# Substitutions in a minibinder for peroxisomal membrane protein 11C

The target was peroxisomal membrane protein 11C from Cucujiformia, a group of beetles, and the sequence used may cover just one domain. The site was a mostly helical surface where hydrophobic patches lay among charged and polar side chains.

Target sequence: MLMKVLDEICLLLETYKGRDKILRTLCYTTRLIGGLQENQEIAKKLLRFSSVMSDTRATLRLLDDLPMLQYNIQYGFGSQEPDKFMAQLGVLTNVIDQVYFPIEKMAWLAEHNLISGVNNSKWDTASSICWVLSIYLTLTKTLRYIAVLRKHEKCNSK

The binder had 92 residues and three helices.

Starting sequence: DDDEDEVAFILLVVAKALELAALILGLIFDHKDDRRVQAIFAFLNILSDFFFSPFKNRYKKYLKNSGDDPDDKFRKYILQDLYDRFGFPLRF

In silico complex, binder last:
Amino acid sequence: MLMKVLDEICLLLETYKGRDKILRTLCYTTRLIGGLQENQEIAKKLLRFSSVMSDTRATLRLLDDLPMLQYNIQYGFGSQEPDKFMAQLGVLTNVIDQVYFPIEKMAWLAEHNLISGVNNSKWDTASSICWVLSIYLTLTKTLRYIAVLRKHEKCNSK
Amino acid sequence: DDDEDEVAFILLVVAKALELAALILGLIFDHKDDRRVQAIFAFLNILSDFFFSPFKNRYKKYLKNSGDDPDDKFRKYILQDLYDRFGFPLRF
């Protein structure tokens, strides 16, 4: 039992995606507990730990421009989408996602005082707006996919 | 099972709506200044991750069990597109 649990944890840690998921879980769990903790000294330590985990994830994301570019090239203009509207949503989302990473980089550089004359708060807000738009468009695609799947099932059941 | 797929897609929508709500909360209330806003933000993201898991499990099941049948290829494409967009782990 203990050895099987250890093996599964190590498999997660051997992948970048798995390690990032662990960091994300640590980040949000400690932030939740820290926000609810009555002891101010413990709360500060938990929120500090959460901030370190979040900063680590942000630093690792600096390298994501190339994987995002590869995905966008493979997606192309959405020729494999069920219709033209879905393709346009996908391309628009891909453009927003590709612009997001440079904007986040500017915020990261300003936060760490690696460039001067840049307002960290402004760039951080711009990256969050890109993120909101990306999720909104992808939610729209998800709802359309559900509708397409239901229509496809009705046709097949006849 | 088609019922499991529909439930997974509904939970995916809920998960990403929760993530969207958390981001909007962060933009409006500047969660860095208020521990309660930070806790709500964290809770929404944890809940989003929990509801994303059924979709991820269905995607992995289709990768493992899918064949060359046109219906399987169509479902696999949709699942893979959504997994890539919402499951891109380095972004979220």

All structures and outcomes here are computed predictions, untested by experiment. Each mutant was compared with its parent, the best design up to that point. Substitutions always refer to the binder.

## Glutamate in place of Leu23, tyrosine in place of Pro89

Leu23, in helix 1, rested against target Trp131 and Val132, while Pro89, in helix 3, grazed target Lys17 and Asp20. The predicted consequence of replacing both was preserved binding, and the parent stayed.

Glu23 lay against target Trp131 and Ile135, and Tyr89 hydrogen-bonded to target Asp97, Ser134 and Thr138. Placing a charge beside hydrophobic residues may have offset those new bonds.

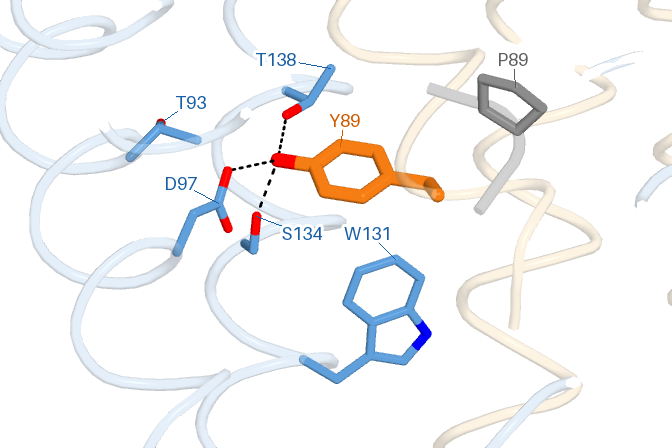
Tyrosine (orange) in place of Pro89 (gray, from the old binder overlaid on the new pose), with target residues including Asp97, Ser134 and Thr138 in blue. These views use one predicted model apiece and draw its polar contacts as dashes; the text counts only contacts that most of the models share.

## Methionine in place of Leu27, glutamate in place of Lys32, asparagine in place of Asp49

Leu27 touched target Ser128, loop residue Lys32 brushed target Asp124, and Asp49, in helix 2, formed a salt bridge with target Arg24. This mutant's modelled engagement with the target faded.

Met27 kept its neighbour and Glu32 had no stable partner. Neutral Asn49 lost the salt bridge, and binder Asn45 lost its hydrogen bond to the same arginine, so disturbing that polar cluster was a plausible cause.

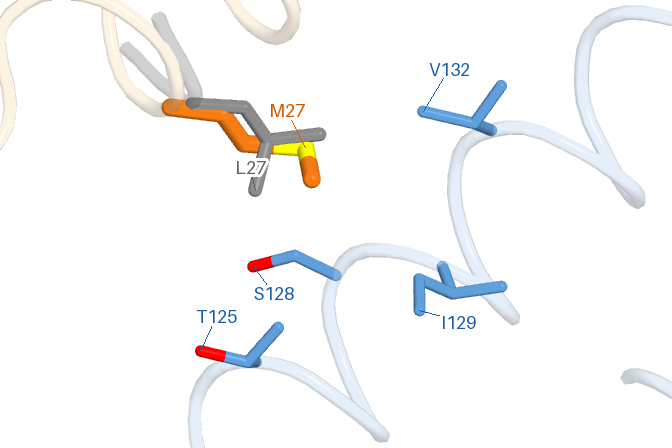
Methionine in place of Leu27, with target Ser128 and Ile129.

## Valine in place of Arg85

Arg85, in helix 3, stretched along target Tyr71, Thr138 and Lys141 and hydrogen-bonded to target Asn94. Predicted binding after this substitution was worse than the parent's.

Valine reached only target Thr138. Arginine's length and polar tip apparently outweighed any repulsion from the nearby lysine.

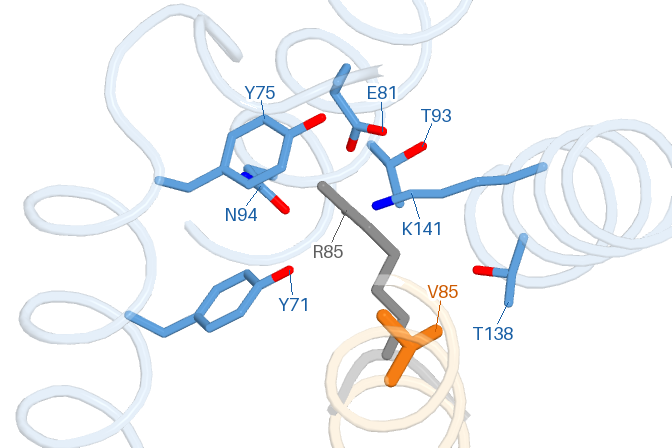
Valine in place of Arg85, with target Tyr71, Asn94, Thr138 and Lys141.

## Glutamate in place of Asp49, methionine in place of Phe86

Asp49 paired with target Arg24, and Phe86, in helix 3, touched target Thr138. All told, the mutant was predicted to bind more weakly.

Glu49 bridged to both Lys21 and Arg24 of the target, but binder Phe92 lost its backbone bond to that arginine, and Met86 made no lasting contact. The extra salt bridge did not secure a gain, though either substitution could have caused the decline.

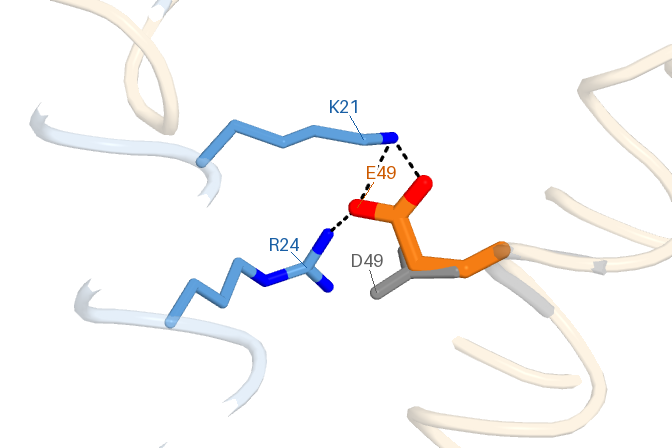
Glutamate in place of Asp49, with target Lys21 and Arg24.

## Tyrosine in place of Leu20, leucine in place of both His31 and Phe86

Leu20, in helix 1, sat against target Val132 and Ile135, loop residue His31 skimmed target Arg31, and Phe86 met target Thr138. With these substitutions, the binder appeared to underperform the parent in the predictions.

Tyr20 contacted target Ile135 and Leu139, neither leucine engaged much, and binder Asp71 lost its hydrogen bonds to target His152 and Asn156. Tyrosine may have been too bulky for its patch, but it was not tested alone.

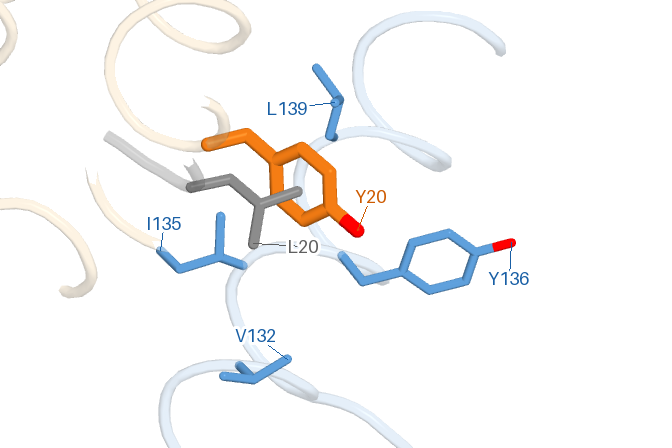
Tyrosine in place of Leu20, with target Val132, Ile135 and Leu139.

## Tyrosine in place of Leu27, proline in place of Arg75, leucine in place of Phe92

Leu27 touched target Ser128, and Arg75 touched target Leu149. Terminal Phe92 lay against target Trp131 and Ile135, its backbone bonding to target Arg24 and Arg57. The computed verdict on binding was a loss.

Tyr27 kept its contact, but Pro75 and Leu92 largely disengaged, and binder Asp71 again lost its hydrogen bonds. Proline, which lacks a backbone amide hydrogen, may have distorted helix 3.

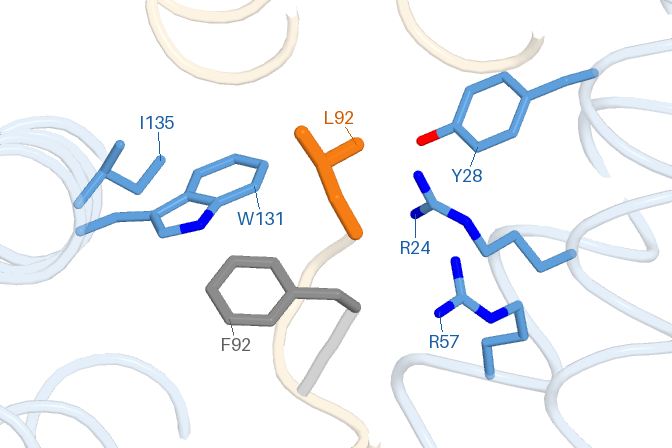
Leucine in place of Phe92, with target Arg24, Arg57 and Trp131.

## Glutamine in place of Lys16, leucine in place of Glu19

In helix 1, Lys16 leaned on target Leu139 and Glu19 on target Ile135. The predicted consequence was strengthened binding, and this mutant became the parent.

Gln16 touched target Thr138, Leu139 and Thr142, hydrogen-bonding to the last, while Leu19 stayed on target Ile135. Uncharged side chains probably suited this largely hydrophobic face better, although their separate contributions were unknown.

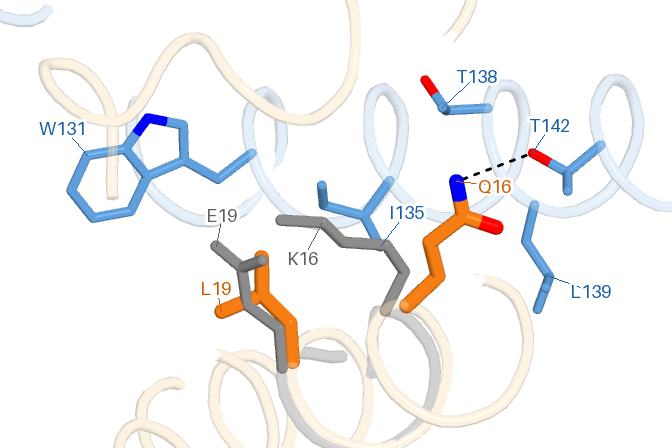
Glutamine in place of Lys16 and leucine in place of Glu19, with target Ile135, Leu139 and Thr142.

## Phenylalanine in place of Tyr62, glutamine in place of Phe92

Tyr62, in helix 2, had no consistent target partner. Phe92 still touched target Trp131 and Ile135, its backbone now bonding to target Arg24 and Tyr28. Modelled engagement intensified, and both substitutions were carried forward.

Phe62 remained off the interface, and Gln92 kept only the backbone bond to target Tyr28. Binder Ala39 regained a contact with target Leu32, but the contacts did not readily explain the gain.

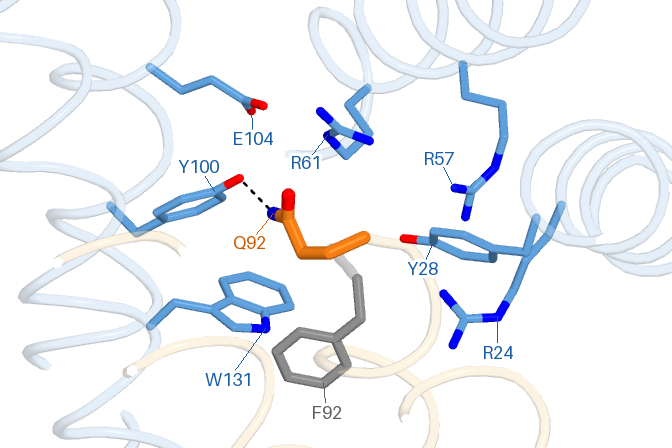
Glutamine in place of Phe92, with target Arg24, Tyr28 and Trp131.

## Glutamate in place of Asp2, valine in place of Asp84

Asp2, in helix 1, sat near the like-charged target Glu153, and Asp84, in helix 3, touched target Tyr71. Predicted binding was on par with that of the parent, which was retained.

Glu2 left the like charges close together, and Val84 met the same tyrosine, so probably little changed energetically.

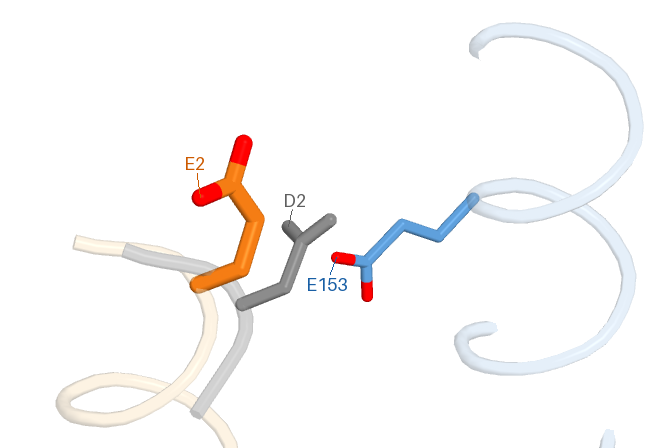
Glutamate in place of Asp2, with target Glu153.

## Glutamine in place of Pro89

In this parent, Pro89 made only glancing contact with target Trp131. Overall, the mutant was predicted to bind more strongly, and it became the parent.

Gln89 hydrogen-bonded to target Ser134 and Thr138, touched target Ile135, and bonded through its backbone to target Trp131. This network likely explained the gain. Tyrosine had reached the same hydroxyls without a net benefit, but in another parent and alongside a second substitution.

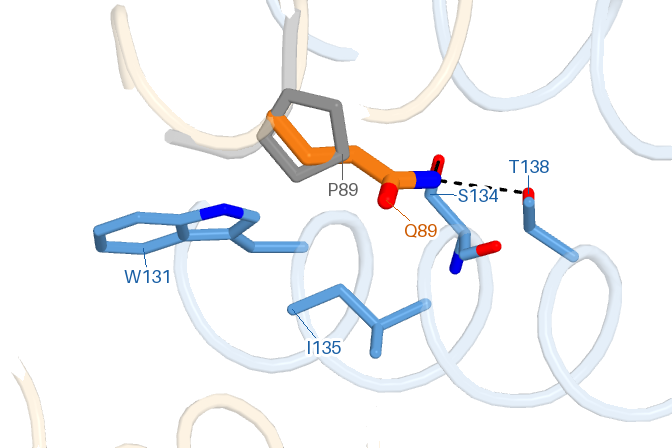
Glutamine in place of Pro89, with target Trp131, Ser134 and Thr138.

## Alanine in place of Leu19, threonine in place of Ile24

In helix 1, Leu19 rested on target Ile135 and Ile24 just reached target Val132. With both replaced, the binder appeared to match the parent in predicted binding, and neither substitution was kept.

Ala19 and Thr24 only brushed those same partners. The tolerance of alanine suggested that leucine's bulk was not essential at position 19.

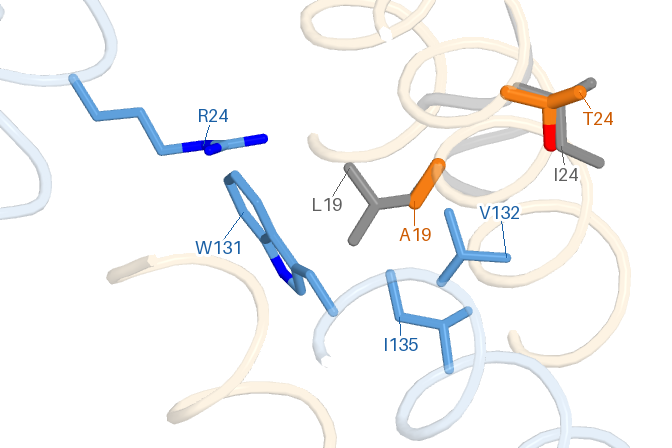
Alanine in place of Leu19 and threonine in place of Ile24, with target Val132 and Ile135.

## Phenylalanine in place of Leu27, proline in place of Tyr77, methionine in place of Leu82

Leu27 touched target Ser128. In helix 3, Tyr77 engaged target loop residues Gln80 and Glu81, and Leu82 nestled against target Thr142 and Tyr145. The computed verdict was no change, so the parent stood.

Phe27 met target Thr125 and Ile129, Pro77 let go of the loop, and Met82 added target Thr138 and Lys141. Gains may have balanced losses, or the loop contact may have mattered little.

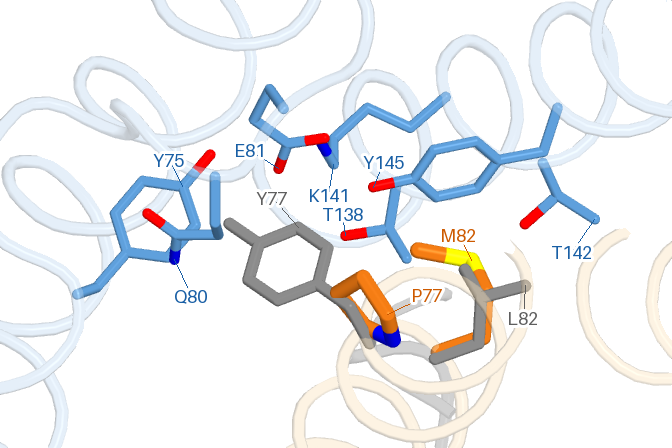
Methionine in place of Leu82 and proline in place of Tyr77, with target Glu81, Thr142 and Tyr145.

## Arginine in place of Ile46, glutamate in place of Leu82, alanine in place of Leu90

Ile46, in helix 2, lay against target Tyr28 and Leu32, and Leu82 against target Thr142 and Tyr145. Leu90 bonded through its backbone to target Arg24 and Arg57. The predicted consequence was greatly weakened binding.

The complex could not be modelled reliably, leaving the new contacts unknown. Introducing charges at two hydrophobic contacts was a likely cause, though no substitution could be singled out.

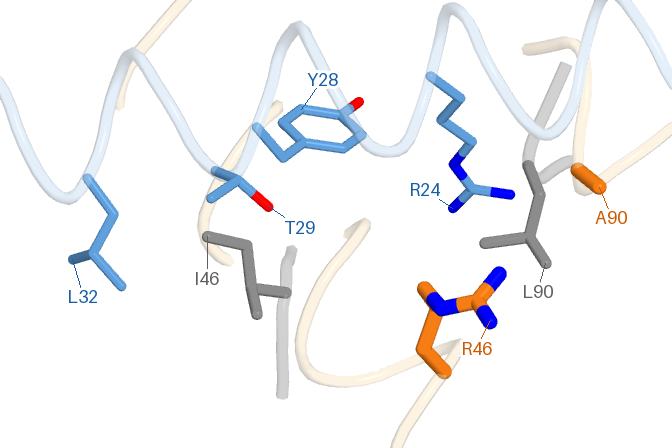
Alanine in place of Leu90 and arginine in place of Ile46, with target Arg24, Tyr28 and Leu32.

## Asparagine in place of both Asp84 and Phe88

Both helix 3 residues touched target Tyr71, and Phe88 also met target Met68. Modelled engagement remained steady, and the parent was kept.

Asn84 lost its contact, and Asn88 only skimmed target Met68, Asp97 and Phe101, suggesting that the original contacts contributed little.

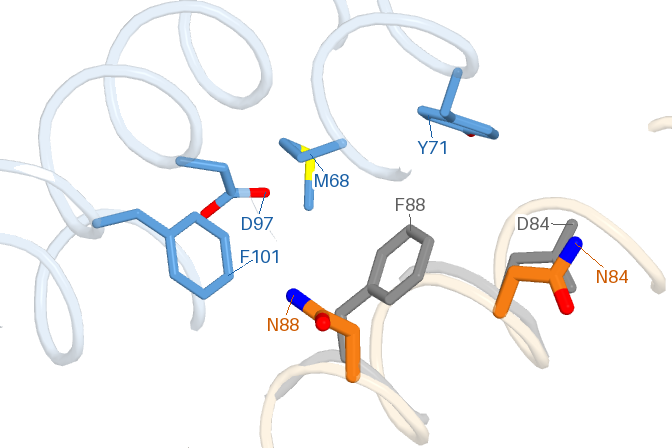
Asparagine in place of both Phe88 and Asp84, with target Met68 and Tyr71.

## Alanine in place of Leu23, lysine in place of Arg35, glutamine in place of Phe41

Leu23 touched target Trp131, Val132 and Ile135. In helix 2, Arg35 hydrogen-bonded to target Gly34, Gln37 and Gln40, and Phe41 leaned on target Tyr28. Predicted binding was better than the parent's, and all three substitutions were kept.

Ala23 retained target Trp131, while Lys35 lay along target Gly35, Ala43 and Leu47, still bonding to the target's Gln37 backbone. Gln41 hydrogen-bonded to target Arg31. That bond may have helped, as may closer seating of helix 1, where Leu19, Leu20 and Ile24 gained contacts.

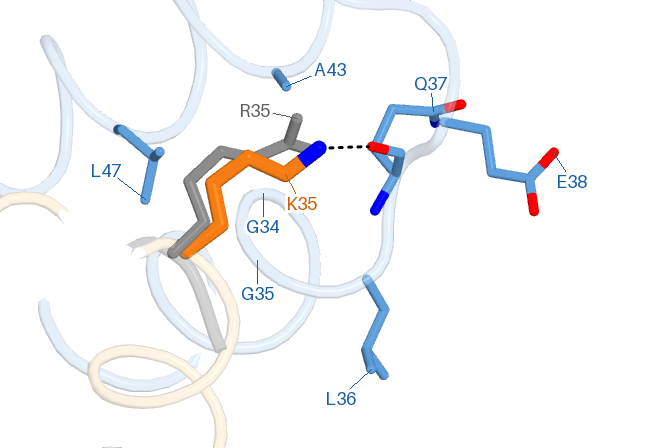
Lysine in place of Arg35, with target Gly35, Gln37, Ala43 and Leu47.

## The resulting design

This last mutant was the best overall, with predicted binding far better than the starting design's and a confidently modelled interface. It carried Gln16, Leu19, Ala23, Lys35, Gln41, Phe62, Gln89 and Gln92.

Final sequence: DDDEDEVAFILLVVAQALLLAAAILGLIFDHKDDKRVQAIQAFLNILSDFFFSPFKNRYKKFLKNSGDDPDDKFRKYILQDLYDRFGFQLRQ

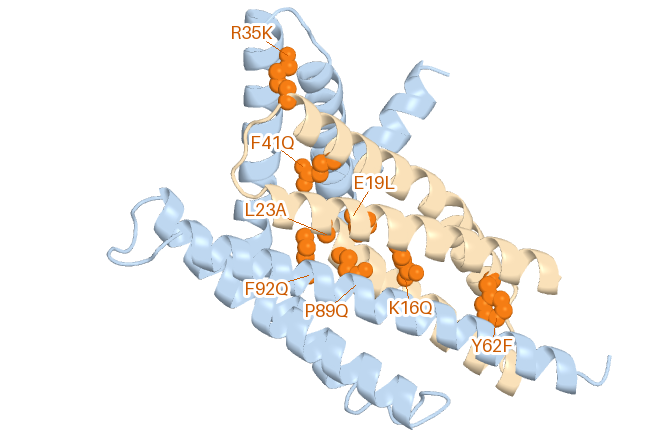
The final complex, with the target pale blue, the binder pale orange and the substituted side chains as orange spheres.

## What this target wants from a binder

The predictions favored an uncharged helix 1 face against the target stretch from Trp131 to Leu149: hydrophobic residues at binder positions 9, 12, 13 and 20, glutamine at 16, and leucine or alanine at 19 and 23. The best design also retained hydrophobic Ile46 against target Tyr28 and Leu32, and Leu82 against target Tyr145.

Among polar contacts, single substitutions gave the clearest support to binder Arg85, reaching target Asn94, and Gln89, bonding to target Ser134 and Thr138. Aspartate at 49, facing target Arg24, and glutamine at 41, facing target Arg31, were supported only by combined substitutions. Binder positions 77, 84 and 88 appeared tolerant.

The predictions argued against shortening Arg85 to valine and, less certainly, against replacing Asp49, enlarging Leu20 or putting proline at 75. The largest predicted loss came from the mutant that put charges at positions 46 and 82, so both are best kept hydrophobic.